Antibody Fv design against a Verrucomicrobiales DUF2384 protein

The target is a DUF2384 domain-containing protein from Verrucomicrobiales: MNKVREGLSFDEFHAMQEIPGVTEEKMGALLGMSRATLHRRKNTGFLDRAESDRLVRYARVFRTVRDFHRNQETAARWLNSPEMAFNYENPLDYADTEIGAREVEALIWRIENGVPN

Starting Fv, with each chain numbered sequentially: VH: EVQLQESGPSLVKPSQTLSLTCSVTGDRVSSRFWSWIRKFPGNKLEYMGYIEFKGDTYYHPSLKSRISITRDTSKNQYYLQLNSVTTEDTATYYCARDKMAYWGQGTSVTVSS VL: DIVLTQSPATLSVTPGDSVSLSCRASQSVSNSLHWYQQKSHESPRLLIKYAKYRESGIPSRFSGSGSGTDFTLSINSVETEDFGMYFCQQSSADPDTFGGGTKLEIK

Here is the predicted structure of the unmutated complex.
Amino acid sequence: MNKVREGLSFDEFHAMQEIPGVTEEKMGALLGMSRATLHRRKNTGFLDRAESDRLVRYARVFRTVRDFHRNQETAARWLNSPEMAFNYENPLDYADTEIGAREVEALIWRIENGVPN
Amino acid sequence: EVQLQESGPSLVKPSQTLSLTCSVTGDRVSSRFWSWIRKFPGNKLEYMGYIEFKGDTYYHPSLKSRISITRDTSKNQYYLQLNSVTTEDTATYYCARDKMAYWGQGTSVTVSS
Amino acid sequence: DIVLTQSPATLSVTPGDSVSLSCRASQSVSNSLHWYQQKSHESPRLLIKYAKYRESGIPSRFSGSGSGTDFTLSINSVETEDFGMYFCQQSSADPDTFGGGTKLEIK
Repeated sequence: MNKVREGLSFDEFHAMQEIPGVTEEKMGALLGMSRATLHRRKNTGFLDRAESDRLVRYARVFRTVRDFHRNQETAARWLNSPEMAFNYENPLDYADTEIGAREVEALIWRIENGVPN
Repeated sequence: EVQLQESGPSLVKPSQTLSLTCSVTGDRVSSRFWSWIRKFPGNKLEYMGYIEFKGDTYYHPSLKSRISITRDTSKNQYYLQLNSVTTEDTATYYCARDKMAYWGQGTSVTVSS
Repeated sequence: DIVLTQSPATLSVTPGDSVSLSCRASQSVSNSLHWYQQKSHESPRLLIKYAKYRESGIPSRFSGSGSGTDFTLSINSVETEDFGMYFCQQSSADPDTFGGGTKLEIK
């Protein structure tokens, strides 16, 4: 069967995986994949629509965080560290909903603009 | 229109401390990351370190024992202090805001007797 | 420290030639590789960020490619204002490092 949908490629999955510095398994879990599903996506080379939509959300957050932080290592450390603004949840896990993702972006905006609140 | 401008002495004697100021307009030094970079004769660039939005610093390992980067948020300035300079510290010094699309004009510093 | 090796050290060309400048990293920097131009008596100018994205205001004759350890800056049809130094810089890990530069000069 030919892929006629706009599913994201597995290369795009790997590009996004590198920013938070997480395992392939962890990145897959963030997209709602089981280990079995991850294996199938590697073989087909493409994500499904729901996985692709989640990856687009993470890509938006990860680019915002990477562009703000000094370098990719510092961005990855921040994404994986407890953040007081998110009740000591790490920003990576906090961004698992659209609302959480927007709050991560808003925190970065406040820091960029020197807003203490 | 973010602008950065370096100021300080153009000549420093060996063993003294080099002190430079970066004056920032169009943004706040309490935001983002603020860097010092130098270019040696022969066009070699060296990333020296930064001060970030929380006030924490990072220093290149080769400079860690003699470099200090500080800031004054009320003046919107940040500073480079490099102790115990030698002629090998002769360079053009730049301040820059991360992600280094905004650089100061550079200030030439010669370390000589 | 991640070492960036640029080649060639000097590239002598005539305006109108197309050229490629190489930057090789000692370990993967993913796509966190950036290109700068520096002309005499000027501050460095960011050309390309994250391997392939032109900074605002940079002419389309400049393009970047590569990922991981091997990166290329291409200038299609060099113009007289393009002569100067070109540096790559990585932002994958602290400390940031720069390549040794490539001098683009008129033949």

Every structure and binding outcome described here comes from computational prediction, not from measurement.

The first design makes the mutation light S32N in CDR-L1, and predicted affinity rises sharply. The starting Fv cannot be placed reliably on the target, whereas this one settles with light N32 against target Q72 and hydrogen-bonded to it. The amide probably reaches a partner that the shorter serine cannot. This design becomes the template, the best so far and the base for further mutations.

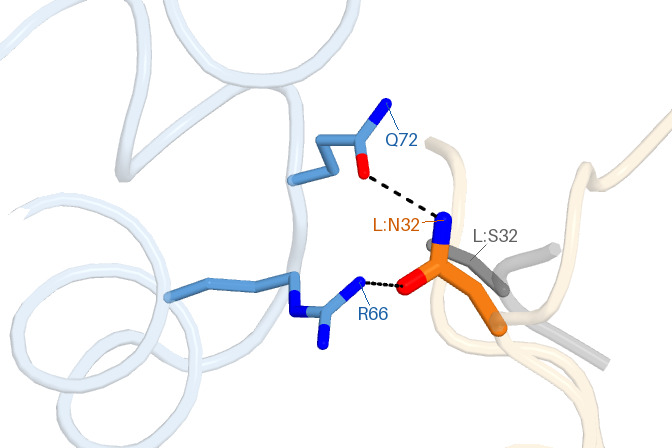
Light S32N beside target R66 and Q72, with the old side chain gray, the new one orange and target residues blue. Only one of the repeated predictions is pictured each time, with dashes for its possible hydrogen bonds; the text goes by what most predictions agree on, which may be fewer bonds.

With heavy F53Y in CDR-H2, predicted affinity rises. Both rings rest against target F68 and I111, and the hydroxyl adds no evident bond, so the contacts do not explain the gain. The mutation joins the template.

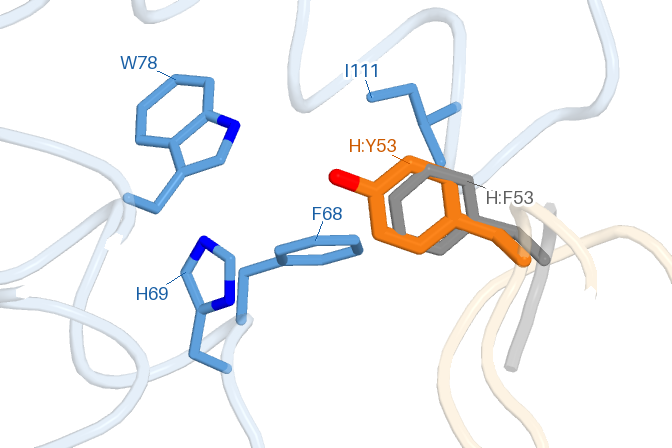
Heavy F53Y beside target F68, H69, W78 and I111.

Heavy Y53N + light Y50N + light A93R makes predicted affinity fall steeply, and no dependable complex emerges. The design removes the ring against target F68 and I111, along with a CDR-L2 tyrosine that lies against target R66 and hydrogen-bonds to D67. It also puts a long arginine in CDR-L3, where alanine touches target E73. Any of these could be responsible, and none is kept.

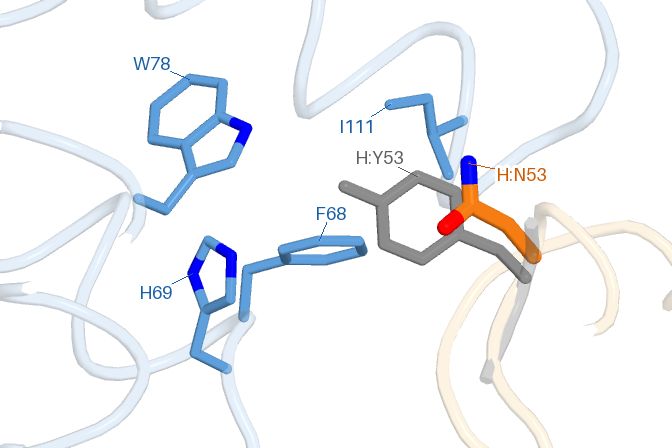
Heavy Y53N with target F68, H69, W78 and I111.

Heavy S31A + heavy Y50N + heavy Y53S leaves predicted affinity about level. In CDR-H1, heavy A31 meets target N113, where serine only grazes I111 and E112. Heavy S53 gives up target F68 but bonds to the backbone of I111, while heavy N50 in CDR-H2 loses most of the contact with target R70. Heavy F33, Y47 and K99 also shed contacts. Gains may be offsetting losses, and the template stays.

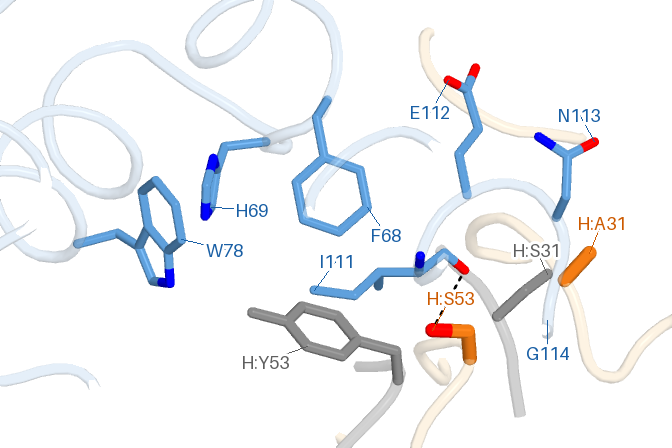
Heavy Y53S + heavy S31A near target F68, I111, E112 and N113.

For heavy F33I + heavy Y53F + light Y50L, predicted affinity falls sharply and the Fv has no well-defined placement. In the template, heavy F33 in CDR-H1 lies across target F68, H69 and R70, and light Y50 meets target R66 and D67. Branched side chains may cover these surfaces less well than flat rings, but the design also undoes the favorable heavy F53Y, so the causes cannot be separated.

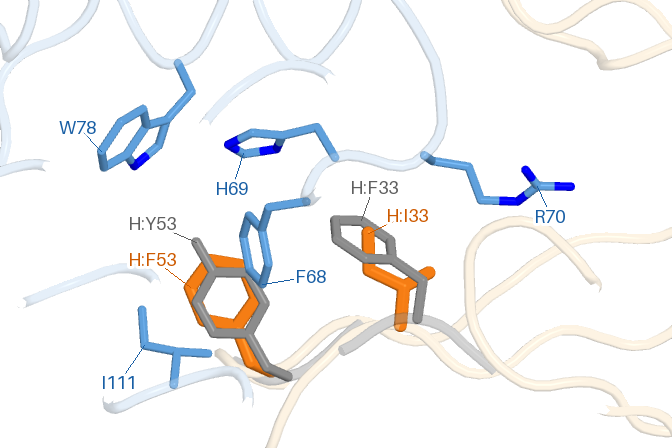
Heavy F33I + heavy Y53F near target F68, H69, R70 and I111.

Light N32Y brings a large fall in predicted affinity. Tyrosine touches target R66 and Q72 but lacks asparagine's hydrogen bond to Q72. The bonds from light N31 to target R66 and from light Y50 to target D67 also go, as does the contact of heavy K99 with target R70. The bulky ring seems to disturb a closely fitted polar network.

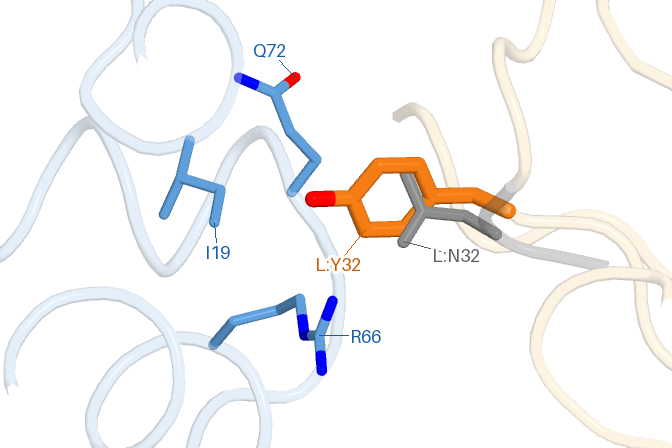
Light N32Y beside target I19, R66 and Q72.

Heavy K99T changes CDR-H3, and predicted affinity falls a long way. Lysine hydrogen-bonds to the backbone of target R66 and H69 and rests against R70, while the threonine design yields no trustworthy complex. Backbone carbonyls are good partners for a lysine amine, and threonine is probably too short to reach them.

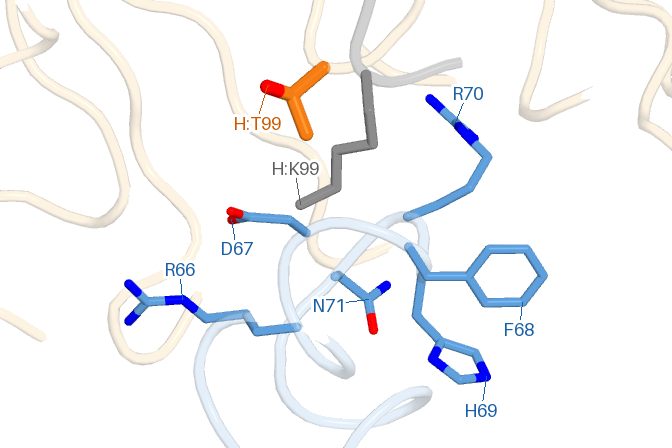
Heavy K99T with target residues R66 through N71.

With heavy R32K + light S30H + light A93S, predicted affinity falls. Heavy R32 in CDR-H1 forms a salt bridge with target E112, whereas lysine bonds to that residue's backbone. Light H30 keeps the hydrogen bond to target E18 and leans against it, and light S93 still touches target E73. The lost salt bridge is a plausible cause, though it is not tested alone.

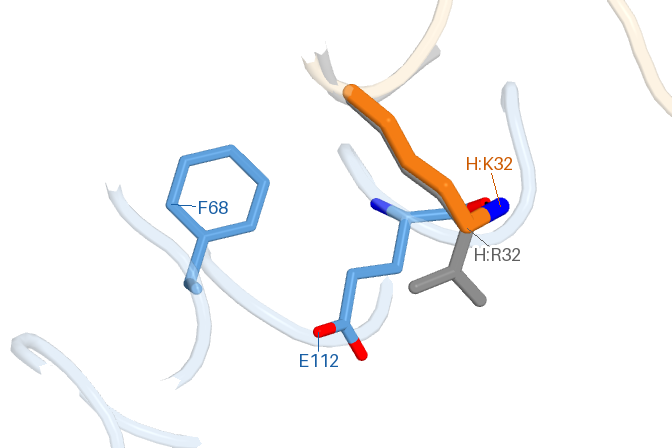
Heavy R32K beside target F68 and E112.

Light S92Q in CDR-L3 makes little difference to predicted affinity and is not kept. Either residue bonds to target E73 backbone to backbone, which likely explains why the side chain matters little.

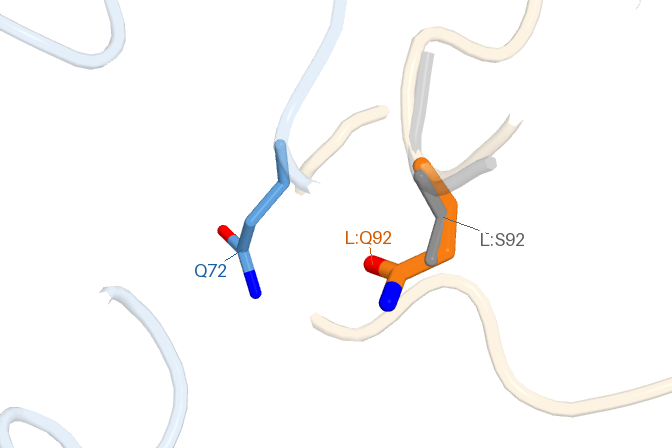
Light S92Q beside target Q72.

Heavy S31N + light V29I + light N31D produces a rise in predicted affinity. Heavy N31 turns a glancing contact into a hydrogen bond with the backbone of target E112. In CDR-L1, light D31 replaces a hydrogen bond to target R66 with a salt bridge, and light residue 29 has no steady target contact before or after. Light N32 gains a bond to target R66, while light D96 loses one to target N71. The new bonds and charge pairing may all contribute, and the three mutations enter the template together.

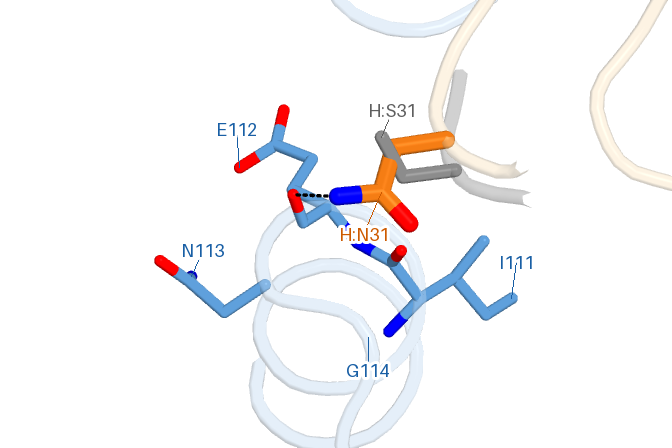
Heavy S31N with target I111, E112, N113 and G114.

Under heavy Y50F + light N32M + light S92T, predicted affinity falls sharply. Heavy F50 still meets target R70, and light T92 keeps the backbone bond to target E73. Light M32 touches target R66 and Q72 but loses the hydrogen bonds to both, and light S30 loses its bond to target E18. New contacts with target T74 and N71 do not compensate. The missing amide is the likeliest cause, by analogy with light N32Y.

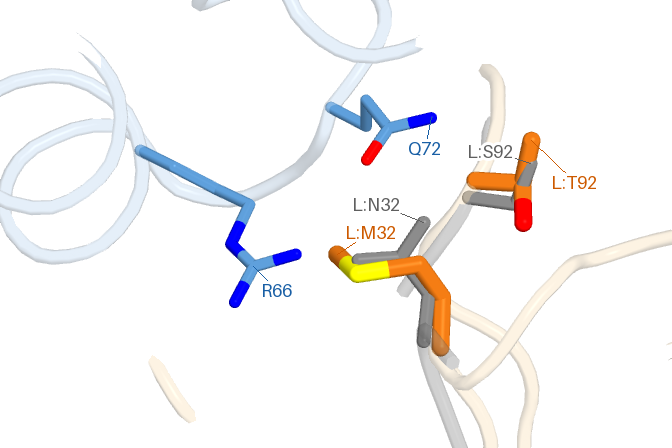
Light N32M + light S92T beside target R66 and Q72.

Heavy Y53V causes predicted affinity to fall. Valine retains target I111 but no longer reaches F68. Heavy N31 also loses its bond to target E112, and heavy F33 its contact with target H69. A ring appears useful for spanning this hydrophobic patch. The earlier serine breaks even without one, but it has a backbone bond and accompanying mutations.

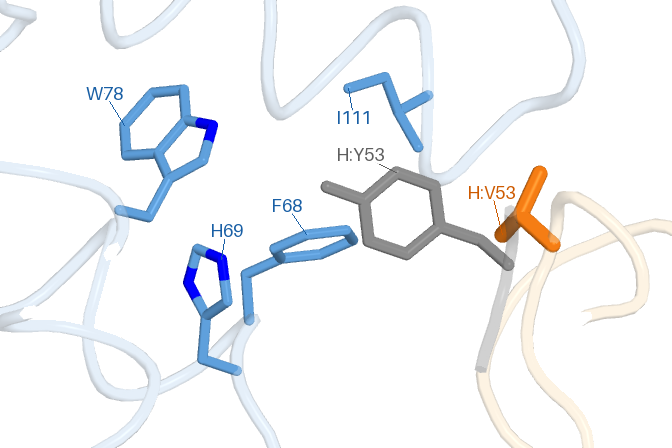
Heavy Y53V with target F68, H69, W78 and I111.

When light Y50N is made alone, predicted affinity falls. Tyrosine lies against target R66, while asparagine only brushes R66 and D67. The smaller residue presumably offers the arginine too little surface.

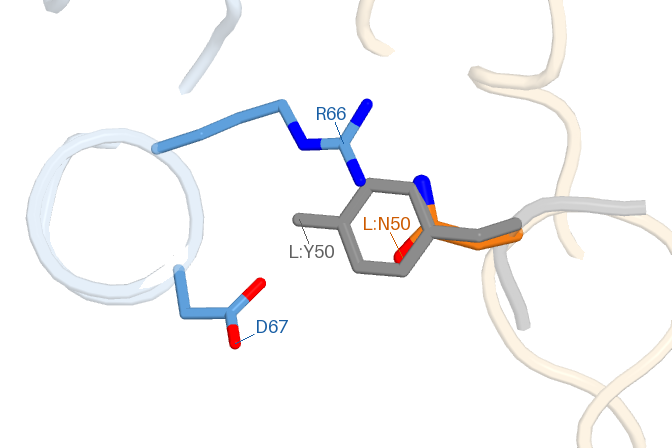
Light Y50N beside target R66 and D67.

With light A93E, predicted affinity holds roughly steady. Glutamate touches target E73 as alanine does, with no apparent net cost from the like charges, perhaps because its tip can turn toward solvent. The template keeps alanine.

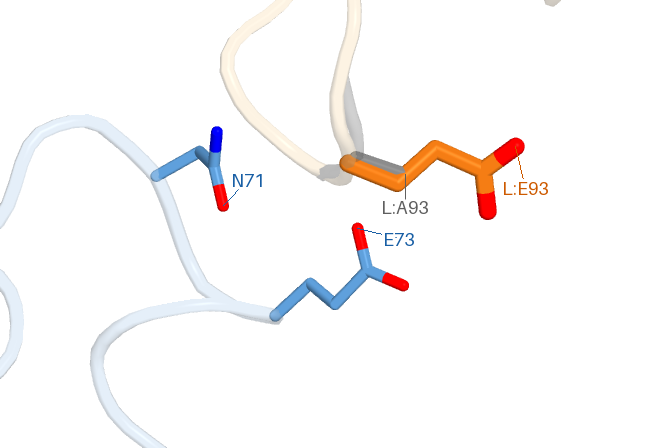
Light A93E beside target N71 and E73.

Heavy K99L + light N32D + light S91P gives a steep fall in predicted affinity, leaving the binding arrangement uncertain. Leucine cannot make lysine's bonds to the target backbone, and aspartate lacks the donor group of the amide that engages target R66 and Q72. Proline constrains CDR-L3 where light S91 touches target N71 and bonds backbone to backbone with Q72. Each could plausibly do harm.

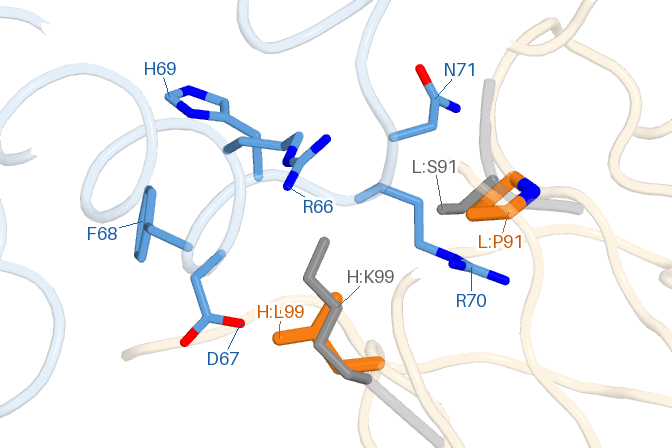
Heavy K99L + light S91P, laid onto the template's pose, with target R66 through N71.

For light Y50I, predicted affinity falls sharply. Isoleucine hardly reaches target R66, and a regained bond from light D96 to target N71 does not make up the loss. This again suggests that the arginine favors a flat ring, though the contacts do not explain why isoleucine fares worse than asparagine.

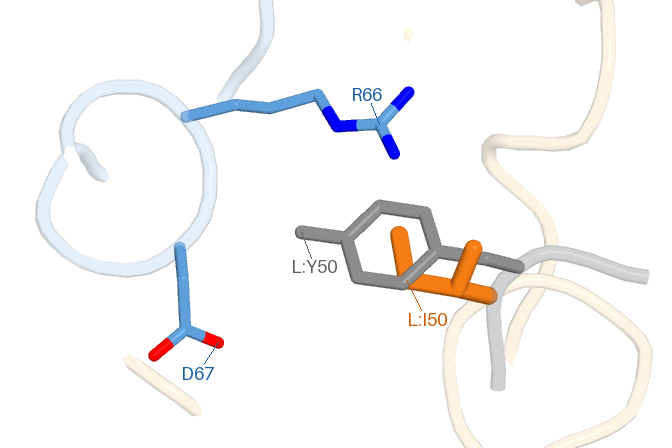
Light Y50I beside target R66 and D67.

Heavy D98N + light Y50F + light A93P leads to a large fall in predicted affinity. In CDR-H3, heavy N98 bonds to the backbone of target H69 and meets R70, where aspartate makes only glancing contact. Light F50 stays against target R66, but light P93 nearly loses target E73. Heavy R32 and light S91 gain hydrogen bonds, yet light N32 loses its bonds to target R66 and Q72, which may matter more.

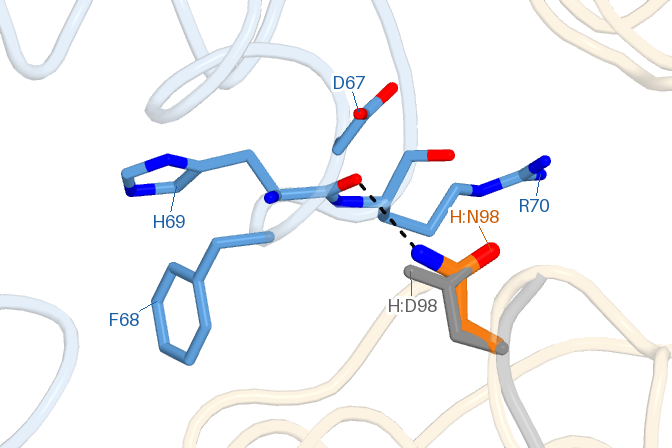
Heavy D98N with target D67, F68, H69 and R70.

The best design overall is the template carrying heavy S31N + heavy F53Y + light V29I + light N31D + light S32N. Its interface is confidently modelled, and its predicted affinity is far above that of the start.

Final Fv: VH: EVQLQESGPSLVKPSQTLSLTCSVTGDRVSNRFWSWIRKFPGNKLEYMGYIEYKGDTYYHPSLKSRISITRDTSKNQYYLQLNSVTTEDTATYYCARDKMAYWGQGTSVTVSS VL: DIVLTQSPATLSVTPGDSVSLSCRASQSISDNLHWYQQKSHESPRLLIKYAKYRESGIPSRFSGSGSGTDFTLSINSVETEDFGMYFCQQSSADPDTFGGGTKLEIK

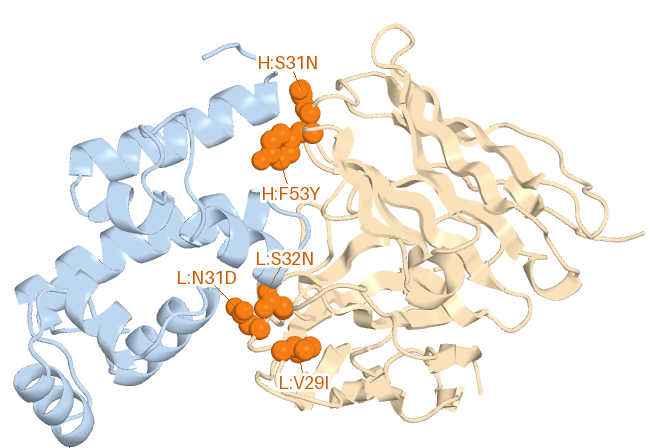
The whole final complex, with the target pale blue, the Fv pale orange and side chains that differ from the start as orange spheres.

The predictions favor a binder that grips target R66 through E73 with well-placed polar groups. That means asparagine at light 32 for target R66 and Q72, and lysine at heavy 99 for the target backbone. Aspartate at light 31 facing target R66, and asparagine and arginine at heavy 31 and 32 facing target E112, also look useful, though the evidence comes from combined mutations. Light D94 and D96 engage target N71 and R70 but are never varied.

Around these, the predictions favor aromatic rings: tyrosine at light 50 against target R66, tyrosine at heavy 53 across target F68 and I111, and probably phenylalanine at heavy 33. Light 92 and 93 tolerate some change. The things to avoid are bulky replacements at light 32, a short residue at heavy 99, giving up the ring at light 50, and mutations elsewhere that add contacts at the expense of the hydrogen bonds of light N32.